# A minibinder against isochorismatase hydrolase

The binder covers a surface of isochorismatase hydrolase from Novosphingobium sp. Rr 2-17 that consists mostly of loops, mixing aromatic rings and prolines with scattered charges.

Target sequence: MARRVIVVVDLQNDYFPGGKLPLWNVDTASGNAARVIARAREEGTPVVHIRHEFPGPDAPFFVANTDGARIHASVLPLADERVILKHYPNSFRDTDLREVLDGHGPQEVFILGAMTHMCIDATARAAADFGYNVLVLHDACATLDVTFGEHVVAAPQVQAAFLGALANGYARLQSADDFLAAKTLDRAETP

Starting binder, 63 residues with three helices: PAEDFTREELIAEIRKFKAAFKEEGDDPEYRAKLDAYQKRLLDSVLANKSGVTIYEMVDILAQ

A model of the two together, with the target as the first chain:
Amino acid sequence: MARRVIVVVDLQNDYFPGGKLPLWNVDTASGNAARVIARAREEGTPVVHIRHEFPGPDAPFFVANTDGARIHASVLPLADERVILKHYPNSFRDTDLREVLDGHGPQEVFILGAMTHMCIDATARAAADFGYNVLVLHDACATLDVTFGEHVVAAPQVQAAFLGALANGYARLQSADDFLAAKTLDRAETP
Amino acid sequence: PAEDFTREELIAEIRKFKAAFKEEGDDPEYRAKLDAYQKRLLDSVLANKSGVTIYEMVDILAQ
Repeated sequence: MARRVIVVVDLQNDYFPGGKLPLWNVDTASGNAARVIARAREEGTPVVHIRHEFPGPDAPFFVANTDGARIHASVLPLADERVILKHYPNSFRDTDLREVLDGHGPQEVFILGAMTHMCIDATARAAADFGYNVLVLHDACATLDVTFGEHVVAAPQVQAAFLGALANGYARLQSADDFLAAKTLDRAETP
Repeated sequence: PAEDFTREELIAEIRKFKAAFKEEGDDPEYRAKLDAYQKRLLDSVLANKSGVTIYEMVDILAQ
């Protein structure tokens, strides 16, 4: 039996319609996240939630004690699930996430949420560098258009580029459906 | 909407927003103006033309 942990990153109201920074694909991503979380709970797989806040009441989004900083209704934590507050893209930075993960002793760490090009990217790379076996649930991640100079990269292309880069040395990619289907398969777990 | 601020101009605009925010009363029209101003600043930062990042904006606001 493989020991798994699910890490849900920054699925907070400011990233949803009506929030300060709505993301492409966020409703689809959160629906898939909810399916994964529900299965994890059925199987006794730990779910760890990450919530981001910027300091000060005048920050542009994720302001403490506002609706925008609350975890979205589709993926609400249970009382026995850890909620870790972070202030940087890397979910390990200045948090106890590493201690929490090591307390579970995971063979696999599944990462999902937002934003694909920021907190997902930073967290997945850090987890891999710490030696965790990382999987990113690619259709449970959301992002937005990215600009550099004259170049505007549309959100679906941002998604593909960053996930493709992660797959080349940091993480394996899996769909939510593949995650759900794995329960019905004989698990020859790696490494 | 994003505006074509230079780096120095955007930093100055963020500082002006910070000062206006601290002087805010309960006037709903004033709050709406502040929200629109904040939105323009956020859009301008995300356009990434000035070199000011979200984290730098947050740092300025926290000063």

All structures and binding effects here are computed, and only experiments could confirm them. Each trial makes its replacements in the running best, initially the starting binder.

## Trial 1: F to L at position 17, F to Y at 21, Y to D at 55, M to Q at 57

If these replacements are applied, predicted binding drops sharply. Beforehand, binder Y55 rests against target H52, F54 and P89, and binder M57 against target P60. The variant has no reliable pose, but polar side chains plausibly suit these largely nonpolar surfaces poorly.

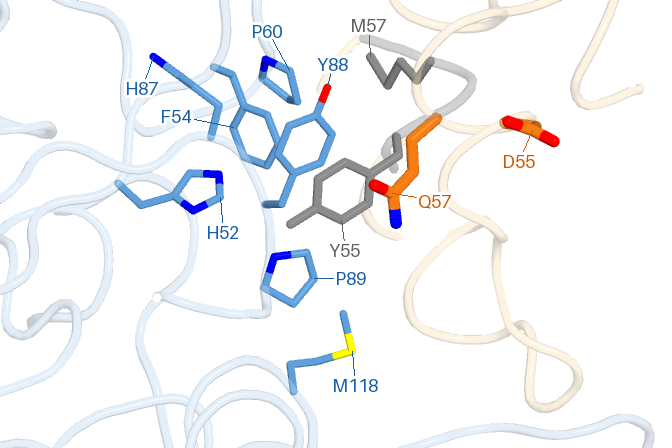
Y to D at 55 and M to Q at 57, overlaid on the earlier pose near target F54, P60 and P89, with old side chains gray, new ones orange and target residues blue. In every panel, a dashed line is a polar contact in that particular model; only those that persist from model to model count as bonds in the text.

## Trial 2: F to Y at position 21, Q to F at 38

This variant should bind far less tightly than the running best, and its placement is uncertain. Binder Q38 in helix 2 hydrogen-bonds to target K20 and the backbone of target D58 and A59. Phenylalanine cannot make those bonds, though position 21 may also contribute.

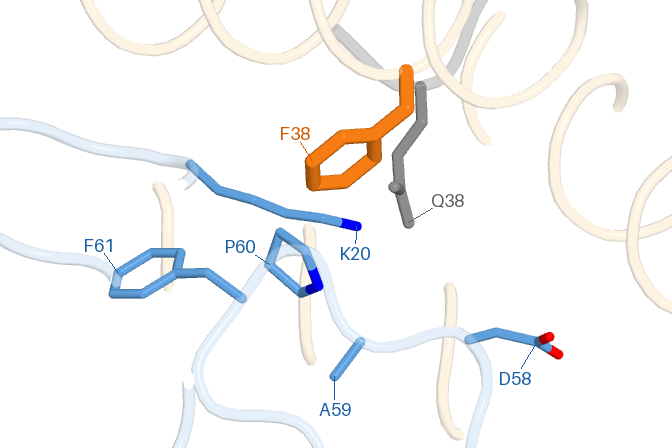
Q to F at 38, with target K20, D58, A59 and P60.

## Trial 3: F to Y at position 17, L to F at 46

Against the running best, this variant loses on predicted affinity. Originally, binder F17 only grazes target D58, while binder L46 meets target L21. A ring at 46 may crowd that spot, but no dependable pose shows it.

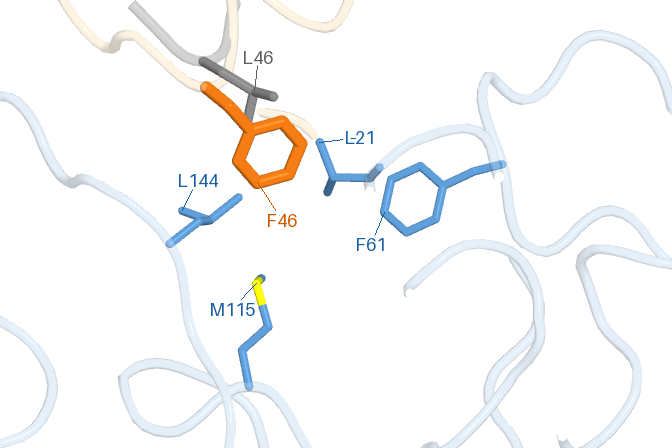
L to F at 46, with target L21, F61 and L144.

## Trial 4: F to M at position 17, F to N at 21

With both replacements present, the binder's hold is expected to loosen. Binder F21 in helix 1 lies against target P57 and D58, and asparagine offers less surface to cover them. That remains an inference, as the variant cannot be placed confidently.

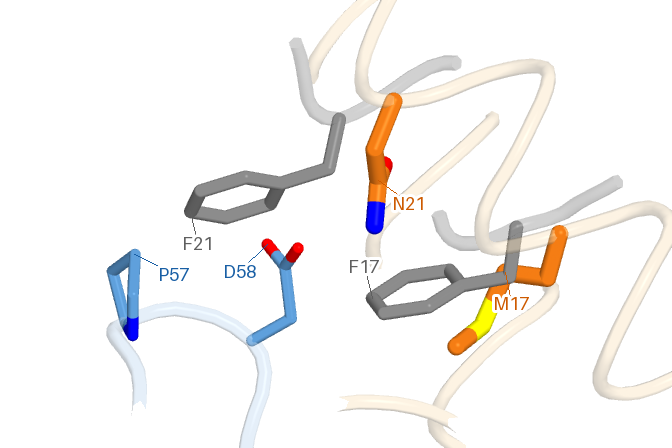
F to N at 21 and F to M at 17, with target P57 and D58.

## Trial 5: F to H at position 21, L to S at 46

If this pair is applied, computed binding goes down. Both replacements add polarity where the binder packs against the target, at target P57 and D58 and at target L21 respectively. The pose is too uncertain to separate their effects.

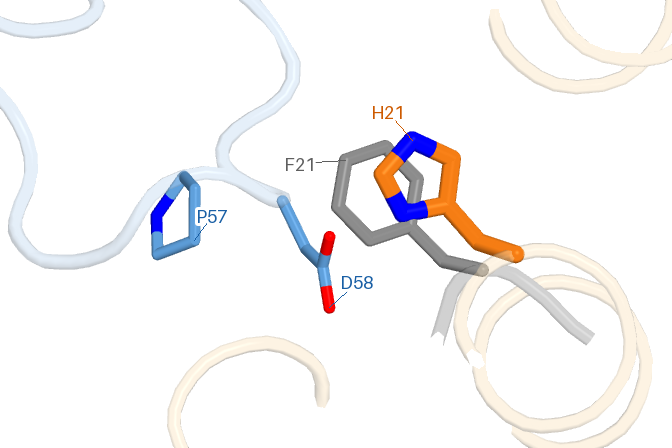
F to H at 21, with target P57 and D58.

## Trial 6: F to V at position 21, Q to S at 38, L to I at 42, A to E at 47

This variant is predicted to bind less tightly than the running best, again without a clear pose. Serine may be too short for the hydrogen bonds of binder Q38. Isoleucine also reshapes binder L42, which sits on target P60 and F61.

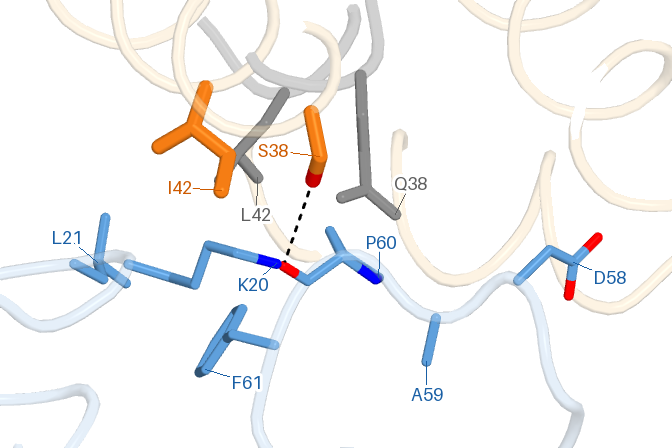
L to I at 42 and Q to S at 38, with target K20, D58, P60 and F61.

## Trial 7: K to L at position 18, F to L at 21, A to F at 47, Y to K at 55

Against the running best, this variant loses heavily on predicted affinity. No trustworthy pose emerges. The binder gives up its rings at 21 and 55, and a charged lysine probably fits poorly beside target F54 and P89.

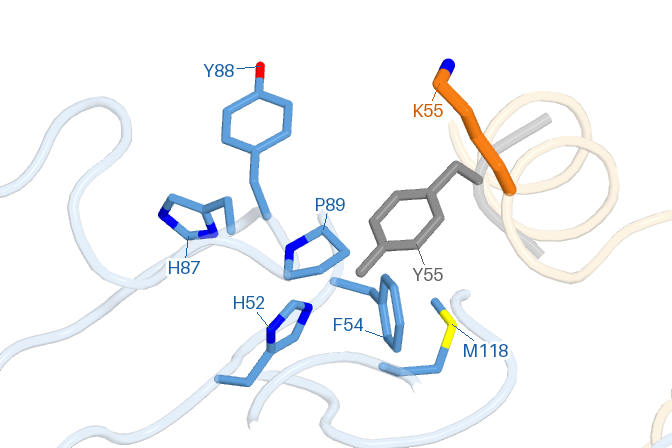
Y to K at 55, with target H52, F54 and P89.

## Trial 8: K to E at position 33, L to V at 46

Provided both are present, the modelled hold tightens greatly, and this becomes the running best. Binder V46 still touches target L21, while position 33 has no lasting target contact before or after. Binder L42 gains target K20 and binder Y55 gains target M118, although binder I54 leaves target F54. The shorter valine may let the helices settle differently, but neither replacement is tested alone.

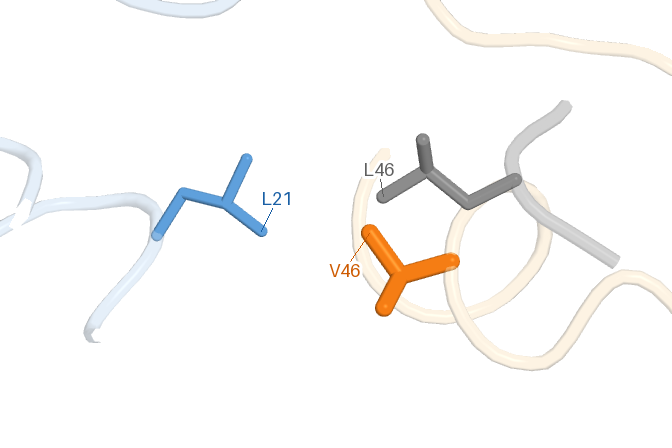
L to V at 46, with target L21.

## Trial 9: Q to N at position 38, D to S at 59

If these are applied, predicted binding falls steeply. Binder Q38 bonds to the backbone of target D58 and A59, whereas the shorter N38 bonds to that of target P60. Binder position 59 makes no stable contact either way. The shifted bonding may matter, though the serine could act indirectly.

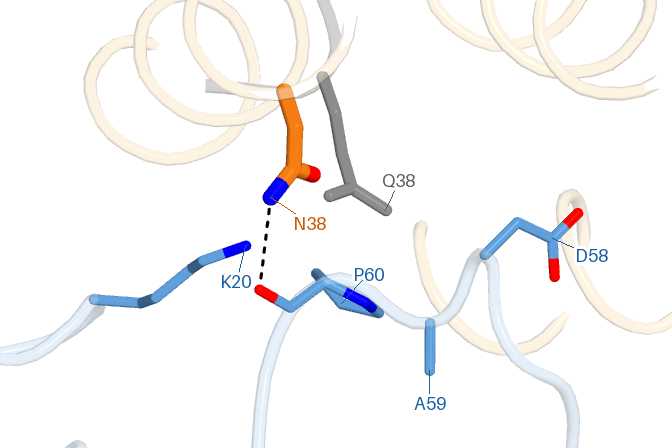
Q to N at 38, with target D58, A59 and P60.

## Trial 10: K to R at position 39, V to L at 58

This variant should bind much less tightly than the running best. Beforehand, binder K39 just brushes target K20, and binder V58 in helix 3 fits against target F54 and P60. Leucine may be too bulky there, but the new pose is unresolved.

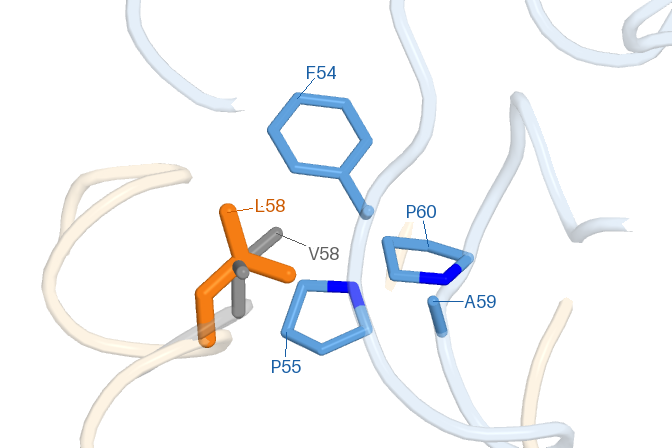
V to L at 58, with target F54, P55 and P60.

## Trial 11: Q to E at position 38, L to G at 42, L to N at 61, A to M at 62

Against the running best, this variant loses badly on computed affinity and lacks a credible pose. Glycine removes the side chain covering target K20, P60 and F61, and may destabilize helix 2. Glutamate at 38 cannot donate hydrogen bonds and may repel target D58.

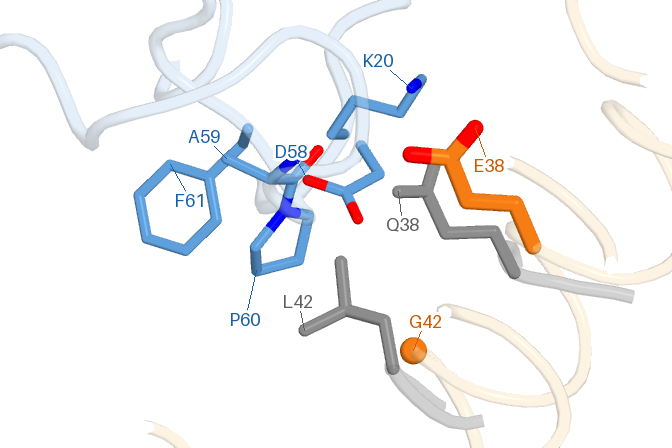
Q to E at 38 and L to G at 42, overlaid on the earlier pose near target K20, D58, P60 and F61.

## Trial 12: F to V at position 17, E to A at 24, Q to N at 38, A to S at 47

With these four present, the hold is predicted to tighten, making this the running best. Binder V17 gives up the phenylalanine's contact with target D58, while binder K18 and R31 now form salt bridges to that aspartate, perhaps helped by the freed space. Binder A24 and S47 make no steady target contact.

Binder N38 bonds to the backbone of target D58. Since asparagine also appears in trial 9, its value seems to depend on its surroundings.

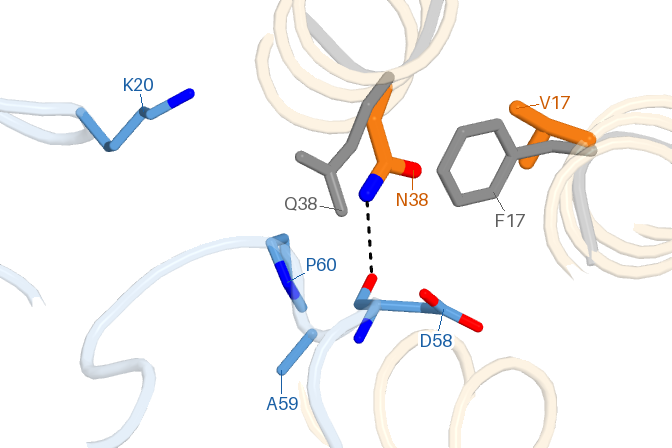
Q to N at 38 and F to V at 17, with target K20, D58, A59 and P60.

## Trial 13: K to E at position 49, V to A at 58

If both are applied, expected binding goes far down. Binder K49, in a loop, lies against target E150, but E49 contacts target T147 instead, consistent with like charges repelling. Alanine at binder 58 keeps target F54 and P60 but no longer reaches target P55.

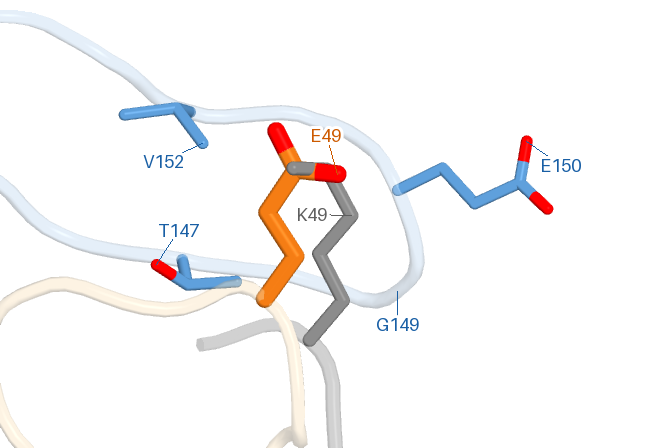
K to E at 49, with target T147 and E150.

## Trial 14: F to Y at position 21, R to V at 31

The variant is predicted to bind far less tightly than the running best. Binder Y21 contacts target D58 as phenylalanine does, but V31 cannot keep the arginine's salt bridge to it. That loss is the likelier cause, although every variant with Y21 fares poorly.

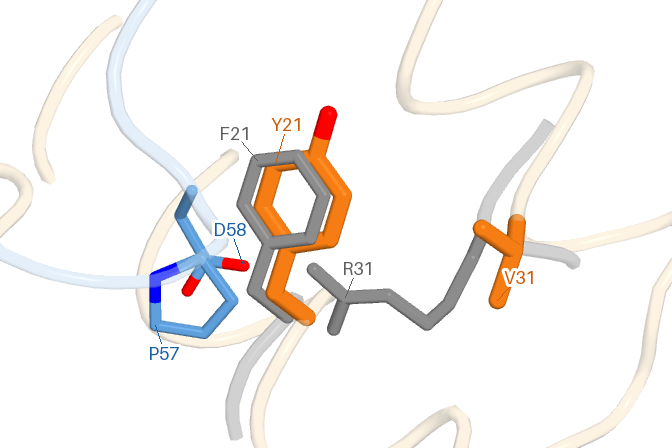
F to Y at 21 and R to V at 31, with target P57 and D58.

## Trial 15: E to A at position 23, A to K at 32

Against the running best, this variant roughly ties on predicted affinity and is not carried forward. Neither position engages the target before or after, which probably explains the tolerance.

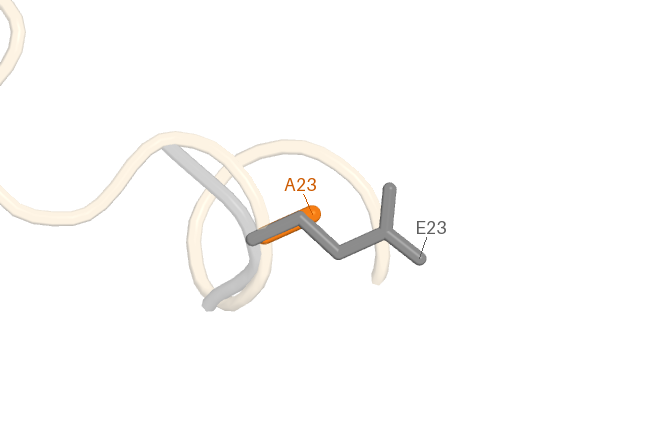
E to A at 23, with no target residue close enough to draw.

## Trial 16: K to Q at position 39, V to L at 46, V to A at 58, D to E at 59

Provided these are present, the modelled hold loosens greatly. Binder Q39 keeps the lysine's backbone bond to target K20, and binder L46 still meets target L21. Binder A58, however, loses target P55 and P60, suggesting that alanine underfills the site. Binder K49 also parts from target E150.

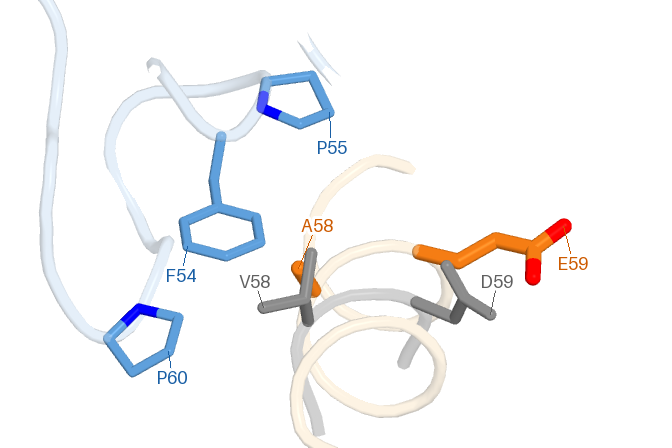
V to A at 58 and D to E at 59, with target F54, P55 and P60.

## Trial 17: N to D at position 38, Y to F at 55

If this pair is applied, predicted binding declines sharply. Binder F55 preserves the tyrosine's contacts with target F54, P89 and M118. Binder D38 loses the backbone bond to target D58, and binder K18 loses its salt bridge there. An acid beside an acid is the likelier problem, though the missing hydroxyl may count too.

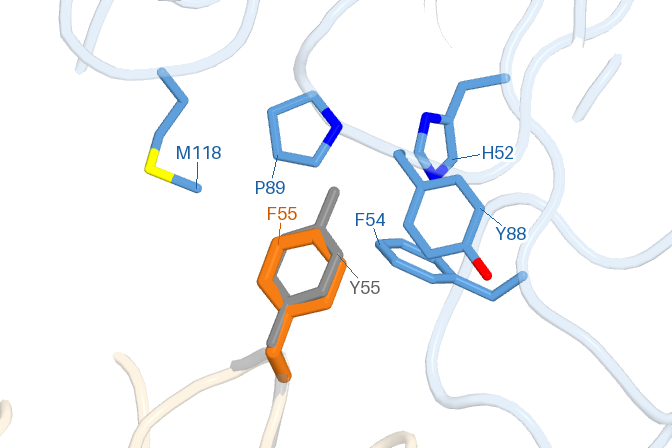
Y to F at 55, with target F54, P89 and M118.

## What the target wants from a binder

The best design comes from trial 12, retains both replacements from trial 8, and is predicted to bind far better than the start.

Final sequence: PAEDFTREELIAEIRKVKAAFKEAGDDPEYRAELDAYNKRLLDSVVSNKSGVTIYEMVDILAQ

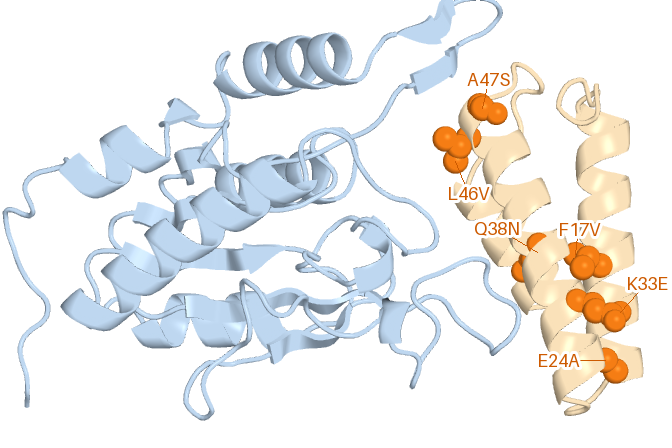
The final complex, with the target pale blue, the binder pale orange and side chains that differ from the start as orange spheres.

The predictions favor surrounding target D58 with positive charges at binder 18 and 31, phenylalanine at 21 and a neutral amide at 38. Binder K39 bonds to the backbone of target K20, and binder K49 complements target E150.

They also favor closely fitted nonpolar packing: binder L42 on target P60 and F61, V46 on target L21, Y55 on target F54, P89 and M118, and V58 on target F54, P55 and P60. Binder I54, M57, L61 and A62 extend this face.

Because replacements always come in groups, the cautions are inferences. The predictions argue against acids at binder 38 or 49, charge at 55, losing the arginine at 31, stripping the side chain from 42, and growing or shrinking the valine at 58.